The site on this target, a C-type lectin domain-containing protein from Bifurcata, poses a mixed chemical problem. An extended stretch of chain offers backbone hydrogen bonds, while a neighbouring helix presents aromatic rings beside a positive charge. A binder has to satisfy polar groups and cover greasy ones with a single small fold.

The target sequence was: MYCNNRPICTNNTHTHNTHTISILPAVLPSPSTPTECCPDGWIGYQRKCYYFSDSDRNWTSSQNYCASFDASLVVIDSEEEMSFLRRYKGAADHWIGLQRMNDQEPWKWINGTIFNNWFEIRGGGESAYINHEGVASSSGHREEPWICSKPVHKSERTVDN

The starting design, an 83-residue minibinder, was: SIMEEVAKAVLEILGMDKGVELLEFKKIGKRYIRKFKYEGKIYKLVLVPNSKEDYIEVAAFLFDAKNNDLLALLDVVVSPKKQ

Modelled complex:
Amino acid sequence: MYCNNRPICTNNTHTHNTHTISILPAVLPSPSTPTECCPDGWIGYQRKCYYFSDSDRNWTSSQNYCASFDASLVVIDSEEEMSFLRRYKGAADHWIGLQRMNDQEPWKWINGTIFNNWFEIRGGGESAYINHEGVASSSGHREEPWICSKPVHKSERTVDN
Amino acid sequence: SIMEEVAKAVLEILGMDKGVELLEFKKIGKRYIRKFKYEGKIYKLVLVPNSKEDYIEVAAFLFDAKNNDLLALLDVVVSPKKQ
Repeated sequence: MYCNNRPICTNNTHTHNTHTISILPAVLPSPSTPTECCPDGWIGYQRKCYYFSDSDRNWTSSQNYCASFDASLVVIDSEEEMSFLRRYKGAADHWIGLQRMNDQEPWKWINGTIFNNWFEIRGGGESAYINHEGVASSSGHREEPWICSKPVHKSERTVDN
Repeated sequence: SIMEEVAKAVLEILGMDKGVELLEFKKIGKRYIRKFKYEGKIYKLVLVPNSKEDYIEVAAFLFDAKNNDLLALLDVVVSPKKQ
């Protein structure tokens, strides 16, 4: 049995009356330095806090929600982060912090960085979302769940004093 | 429920099934959450099912319940028994 990106080991099985449960070996992250907590309702991964909504909003309303918590729609920096997000979000599409002015302009992350095409974005829309296969786009008017992110502890421009 | 049985199986594989005090089990959105206490500490095990044609993949995320840090990630496959 295989999942999308790696084989599923069945050497740890637990059988129920109607189902077989097979578990791959666990990889535990080592306990890190004492963490500054993510807020209640947010989860921590690799020094970022993430919020996965239980409700649906269009792209702009989703970004406004994130901004109200000093966060943004998620900016994805690595394949490892992408893999985590795809697994935790489950089956539903989720808005991310990637947008373009029109189909002839470059994609930009909400933090202002021009997207460097390290993953494919499918479709002809202006607002990006993550699905079970990768990243796609639509007009951004559709309501769907979203992902906010912010750093666990802020890089301070004002570390003075 | 089958997600509750998955949670039990995950605890067994993690070696956290003996001396555990099971707390709340609930569904929030598409995710199932098993709260539990083990060796004086409170954890959350979050199960994220993704149905396939003939089986269910479940991603299991173990969090420290106090600070919400991810402690472990497991992949689970749930298959129906054949009749």

Nothing here was measured at the bench: structures and binding outcomes alike were computational predictions. Each round edited the best binder so far, called the baseline.

## Round 1: Positions 28 and 69

Ile28Gln and Asp69Phe came out ahead in the prediction and were carried forward. Position 28, in the first strand, only grazed target Asp54 either way. In the fifth strand, Asp69 had made little contact, whereas Phe69 lay against target Tyr45 and Phe84 and formed a backbone hydrogen bond with Gly44 as the binder resettled. A ring plausibly suited this aromatic patch better than a carboxylate, though neither edit was tested alone.

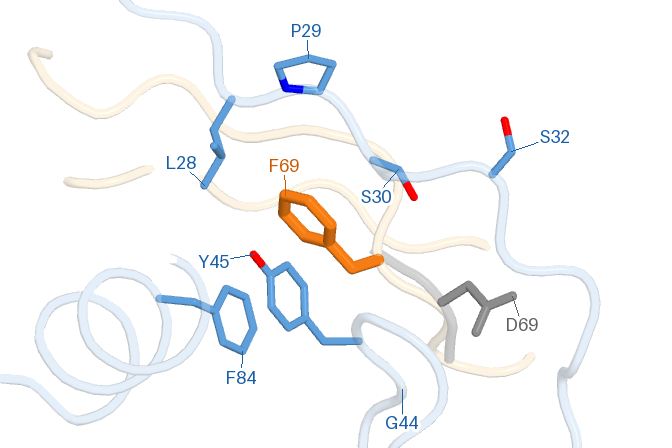
Asp69Phe near target Gly44, Tyr45 and Phe84, with the old side chain gray, the new one orange and target residues blue. Each close-up shows one of several predicted models, with close polar atoms joined by dashes; a bond that most other predictions lack is treated as absent in the text.

## Round 2: Positions 5 and 81

With Glu5Ser and Lys81Tyr, predicted binding was essentially unchanged, so the baseline stayed. The short serine in the first helix all but lost touch with target His16. Loop residue Tyr81 gave up lysine's contacts with target His16, Asn17 and His19 but kept the backbone bond to Thr18, suggesting that those side-chain contacts contributed little.

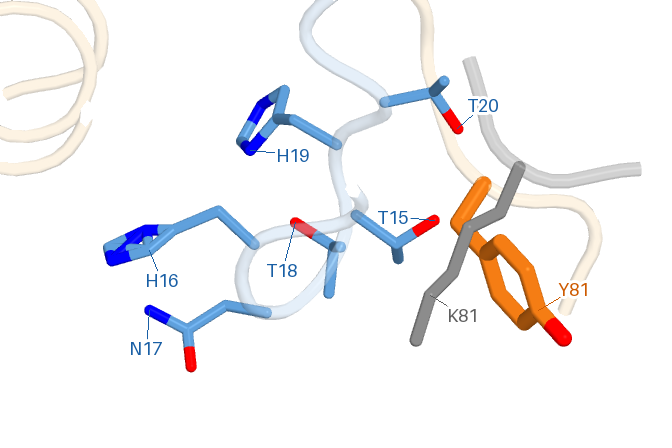
Lys81Tyr beside target Thr15 through Thr20.

## Round 3: Positions 59 and 71

Ala59Gly and Leu71Phe scored about level with the baseline and were dropped. Glycine in the fourth strand lost a marginal contact with target Arg87. In the fifth strand, Phe71 only skimmed target Val27 through Ser30, so the larger ring apparently found little to bury itself against.

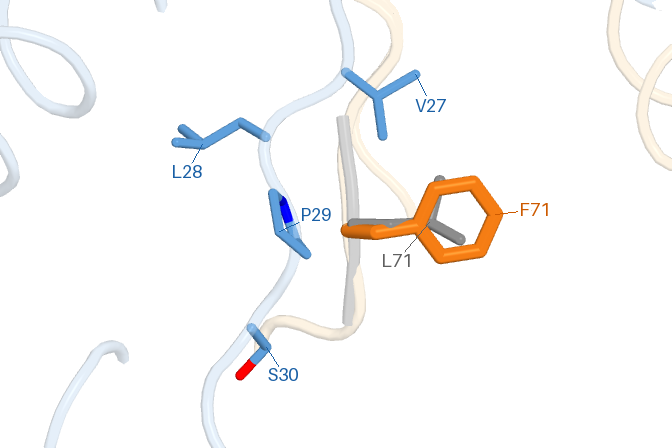
Leu71Phe near target Val27, Leu28, Pro29 and Ser30.

## Round 4: Positions 9 and 14

Ala9Trp and Leu14Val, both in the first helix, underperformed in silico and were discarded. Ala9 had rested against target His14, while tryptophan met Asn12 instead, and binder Ile13 lost target Ile23. Position 14 was hardly involved either way. The bulky indole may have disturbed the seating of the helix.

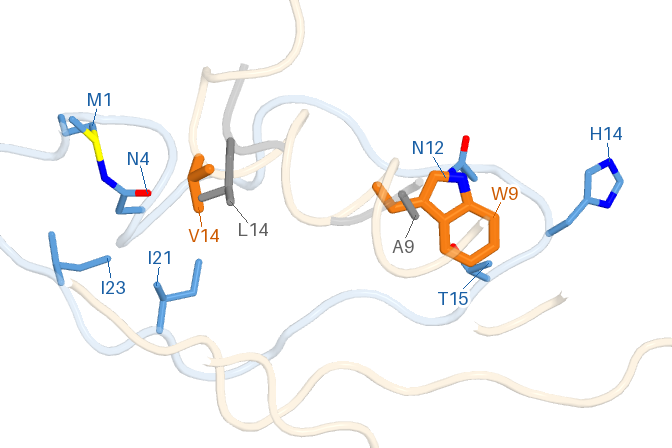
Ala9Trp and Leu14Val with target Met1, Asn12, His14, Ile21 and Ile23.

## Round 5: Positions 12 and 81

Glu12Gln and Lys81Arg made no real difference in the prediction and were not kept. Gln12, in the first helix, preserved the hydrogen bond to target His14 with less packing. Arg81 reproduced most of lysine's contacts, including the backbone bond to target Thr18, as might be expected of a conservative swap.

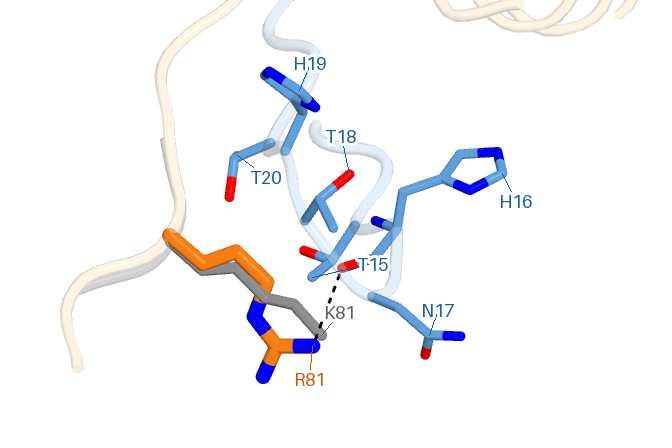
Lys81Arg alongside target Thr15, Asn17, Thr18 and His19.

## Round 6: Positions 57 and 61

Glu57Ala and Phe61Pro, both in the fourth strand, scored far below the baseline and were rejected. Glu57 had only brushed target Arg87, but Phe61 had nestled among Phe84, Arg87 and Tyr88. Proline reached only Tyr88, and the binder moved. Losing the ring was the likelier cause, perhaps compounded by proline's lack of a backbone NH for strand pairing.

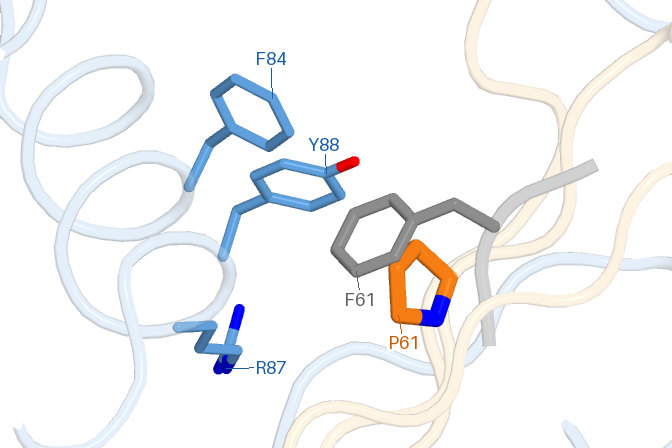
Phe61Pro facing target Phe84, Arg87 and Tyr88.

## Round 7: Positions 61 and 69

Phe61Asp and Phe69Ile left the design much less likely to bind, by the model, and the baseline stood. No reliable bound arrangement emerged, so there were no new contacts to inspect. Both original rings had touched target Phe84, and removing them together, with a charge replacing one, probably undermined the hydrophobic contact.

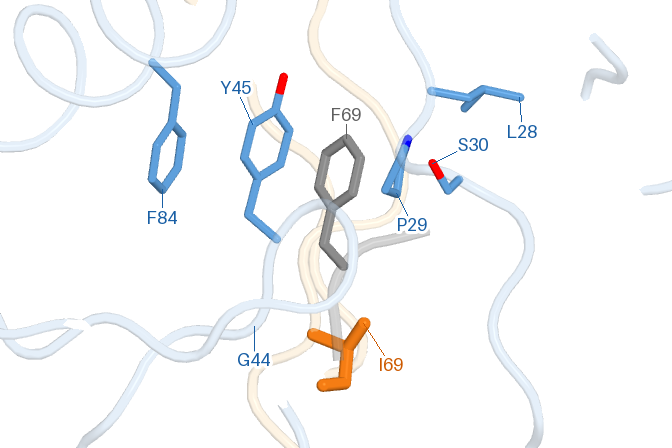
Phe69Ile with target Gly44, Tyr45 and Phe84.

## Round 8: Positions 14 and 68

Leu14Met and Asn68Lys tied roughly with the baseline in silico and were set aside. Methionine, like leucine, made no lasting target contact. At the start of the fifth strand, Lys68 replaced asparagine's glancing contacts with a hydrogen bond to the backbone of target Thr33. Such a bond may gain little when water can serve equally well.

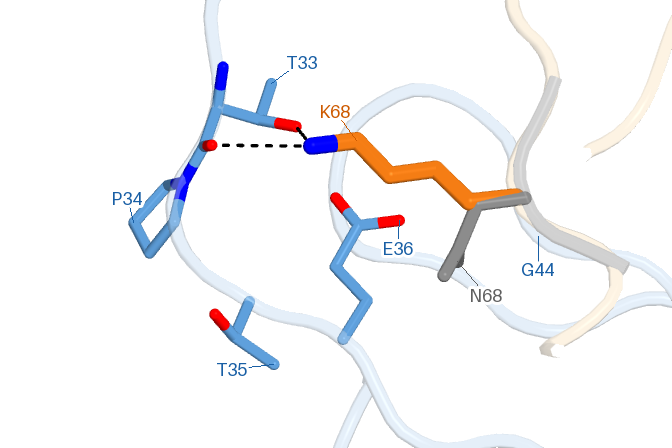
Asn68Lys near target Thr33, Glu36 and Gly44.

## Round 9: Positions 9 and 61

Predicted binding was reduced by Ala9Arg and Phe61Tyr, and neither was kept. Tyr61 retained the contacts with target Phe84, Arg87 and Tyr88. Arg9, however, lost target His14, and binder Val78 left target His19 as the complex rearranged. That pointed toward crowding at position 9, although a cost from tyrosine's hydroxyl could not be excluded.

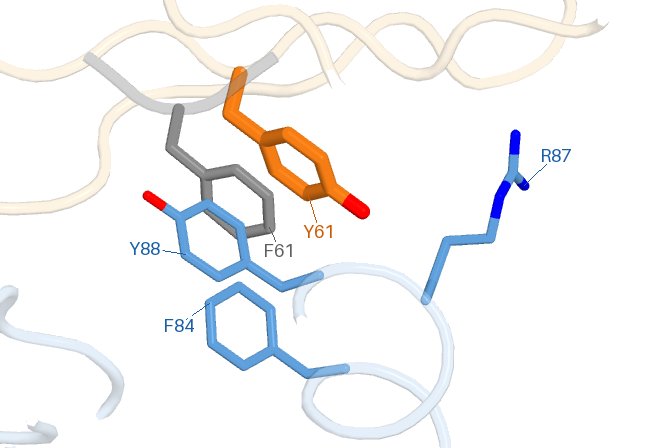
Phe61Tyr facing target Phe84, Arg87 and Tyr88.

## Round 10: Positions 50 and 79

Asn50Val and Ser79Arg outperformed the baseline in silico and became part of it. In the third strand, Asn50 had scarcely reached target Ala91, whereas valine settled against Gly90 and Ala91. Arg79, in the fifth strand, simply kept serine's backbone bond to target Thr20. The new nonpolar contact offered the more visible explanation, but the edits were not separated.

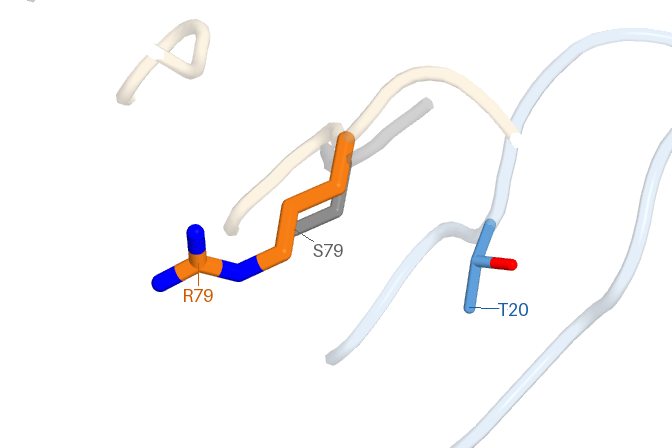
Ser79Arg beside target Thr20.

## Round 11: Positions 48 and 68

Val48Tyr and Asn68Phe came out far behind in the prediction and were discarded. Val48, in the third strand, had leaned on target Tyr88. Tyrosine reached instead to Lys89 and Gly90, while binder Val50 lost target Gly90 and Ala91, and binder Arg31 lost target Phe52. Phe68 gained a backbone bond to target Gly44. The losses suggested that tyrosine crowded its neighbours.

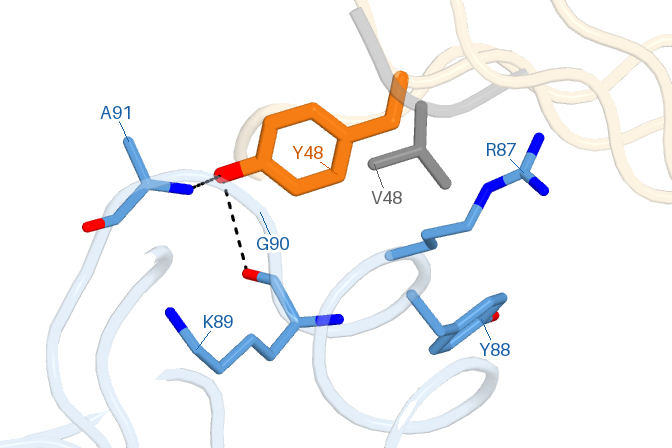
Val48Tyr with target Tyr88, Lys89, Gly90 and Ala91.

## Round 12: Positions 13 and 73

Ile13Leu and Leu73Ile left predicted binding about where it was and were not adopted. Leu13, in the first helix, kept target Asn12 and Ile23 while losing His14. Ile73, in the fifth strand, met target Val27 just as leucine had. Both swaps preserved size and hydrophobicity, which presumably explained the tolerance.

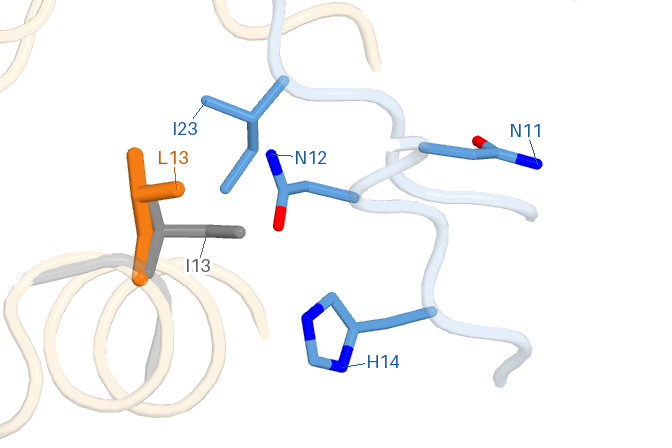
Ile13Leu near target Asn12, His14 and Ile23.

## Round 13: Positions 67 and 73

With Asn67Leu and Leu73Asp, predicted binding was improved, giving a new baseline. Loop residue Asn67 had engaged target Trp42, Ile43 and Gly44. In a repositioned complex, leucine lay against Pro34 and Cys37, suitably nonpolar partners, and made a backbone bond to Cys38. Binder Asn68 gained hydrogen bonds to target Cys38, Asp40 and Gly44. Meanwhile, Asp73 traded contact with target Val27 for a salt bridge to Arg87. Either change could have helped.

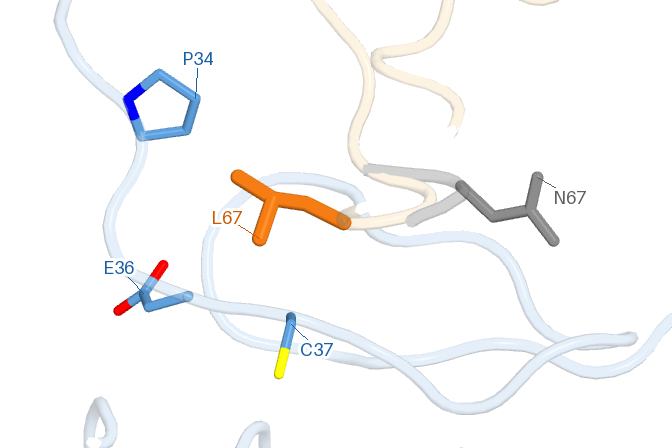
Asn67Leu near target Pro34, Glu36 and Cys37, with the old binder overlaid on the new pose.

## Round 14: Positions 67 and 79

Leu67Asn and Arg79Thr scored well below the baseline and were rejected. Thr79 maintained the backbone bond to target Thr20. Asn67 returned to target Trp42, Ile43 and Gly44, and binder Asn68 lost its recently acquired hydrogen bonds. The loop rearrangement seemed the likelier culprit, and retaining binder Asp73 did not offset the drop.

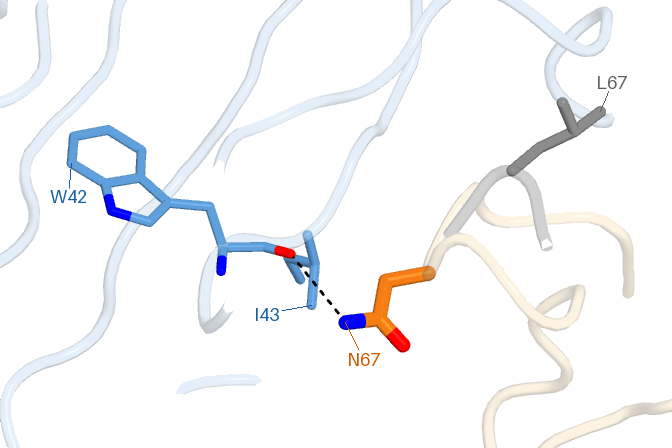
Leu67Asn near target Trp42 and Ile43, with the old binder overlaid on the new pose.

## Round 15: Positions 68 and 79

After Asn68Asp and Arg79Trp, the design was about as likely to bind, by the model, so the baseline remained. Asp68 kept the backbone bond to target Gly44 but lost Cys38 and Asp40, and binder Leu67 also lost Cys37 and Cys38. Trp79 exchanged target Thr20 for Met1. New packing against target Leu28 and Ile8 may have compensated, but the contacts did not clearly explain the tie.

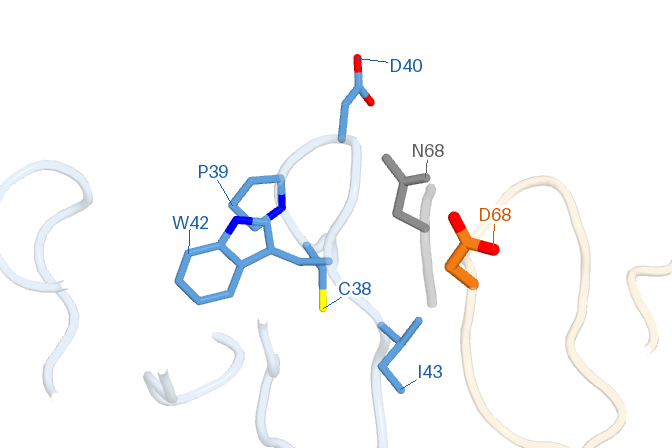
Asn68Asp with target Cys38, Pro39 and Asp40.

## Round 16: Positions 70 and 71

Leu70Phe and Leu71Gly, in the fifth strand, fell behind in the prediction and were dropped. Leu70 had touched target Tyr45 and Phe84 and bonded to the Gly44 backbone. Phenylalanine abandoned these for Ser32, while position 71 remained peripheral. The ring may have fitted poorly, or glycine may have loosened the strand.

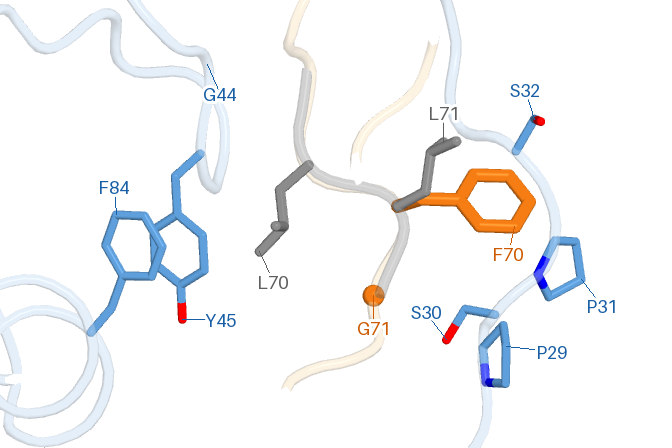
Leu70Phe and Leu71Gly with target Ser32, Gly44, Tyr45 and Phe84.

## Round 17: Positions 67 and 77

Leu67Asn and Val77Ile underperformed heavily in silico and were not kept. Ile77, in the fifth strand, held the backbone bond to target Ser22 but lost Leu24. Asn67 again moved to target Trp42, Ile43 and Gly44, and binder Asn68 again lost its hydrogen bonds. The same result with a different companion edit strengthened the case for leucine at 67.

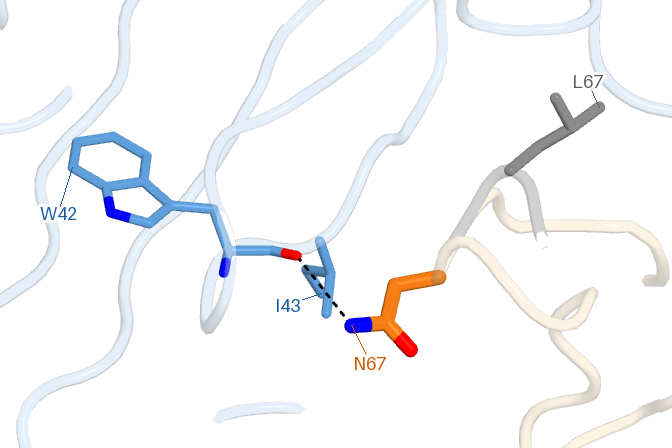
Leu67Asn beside target Trp42 and Ile43, with the old binder overlaid on the new pose.

## Round 18: Positions 9 and 61

Predicted binding was sharply reduced by Ala9Asp and Phe61Ala, leaving the baseline in place. Asp9 gained a hydrogen bond to target His16 but lost Ile21. Ala61 reached only target Tyr88, and binder residues 67 and 68 lost their bonds to target Cys38. A methyl group probably could not fill the space vacated by the ring.

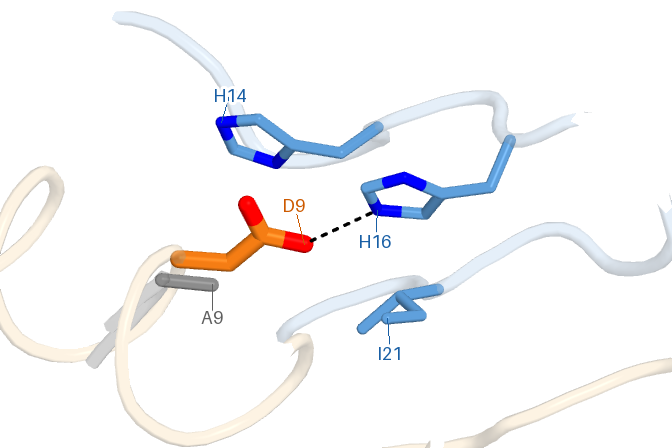
Ala9Asp near target His14, His16 and Ile21.

## What the target wants

The best design came from round 13 and scored far above the start, with a confidently predicted interface. It carried Ile28Gln, Asn50Val, Asn67Leu, Asp69Phe, Leu73Asp and Ser79Arg.

Its sequence was: SIMEEVAKAVLEILGMDKGVELLEFKKQGKRYIRKFKYEGKIYKLVLVPVSKEDYIEVAAFLFDAKLNFLLADLDVVVRPKKQ

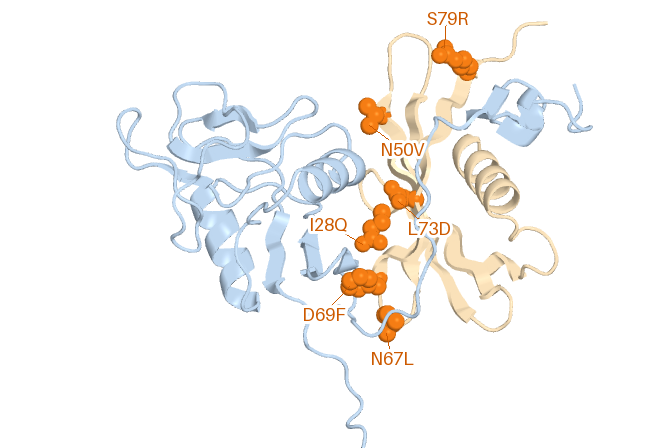
The final complex, with the target pale blue, the binder pale orange and side chains that differ from the start as orange spheres.

The predictions favored hydrophobic cover for target Phe84, Tyr88 and Tyr45: a ring at binder position 61, a compact valine at 48 and leucine at 70, supported by Arg31, Val46 and Phe63. They also favored Phe69, which ended up lying between target Cys38, Tyr45 and Val152, and Leu67 against target Pro34 and Cys37. Binder Asp73 and Asp75 supplied negative charge for target Arg87, while binder residues 75, 77, 79 and 81 paired with the target backbone from Leu24 back to Thr18. Positions 79 and 81 tolerated varied side chains.

Because edits came in pairs, individual preferences remained inferences. With that caution, the predictions argued against removing the ring at 61, restoring asparagine at 67, placing large rings at 48 or 70, and replacing the small Ala9 with anything bulky or charged.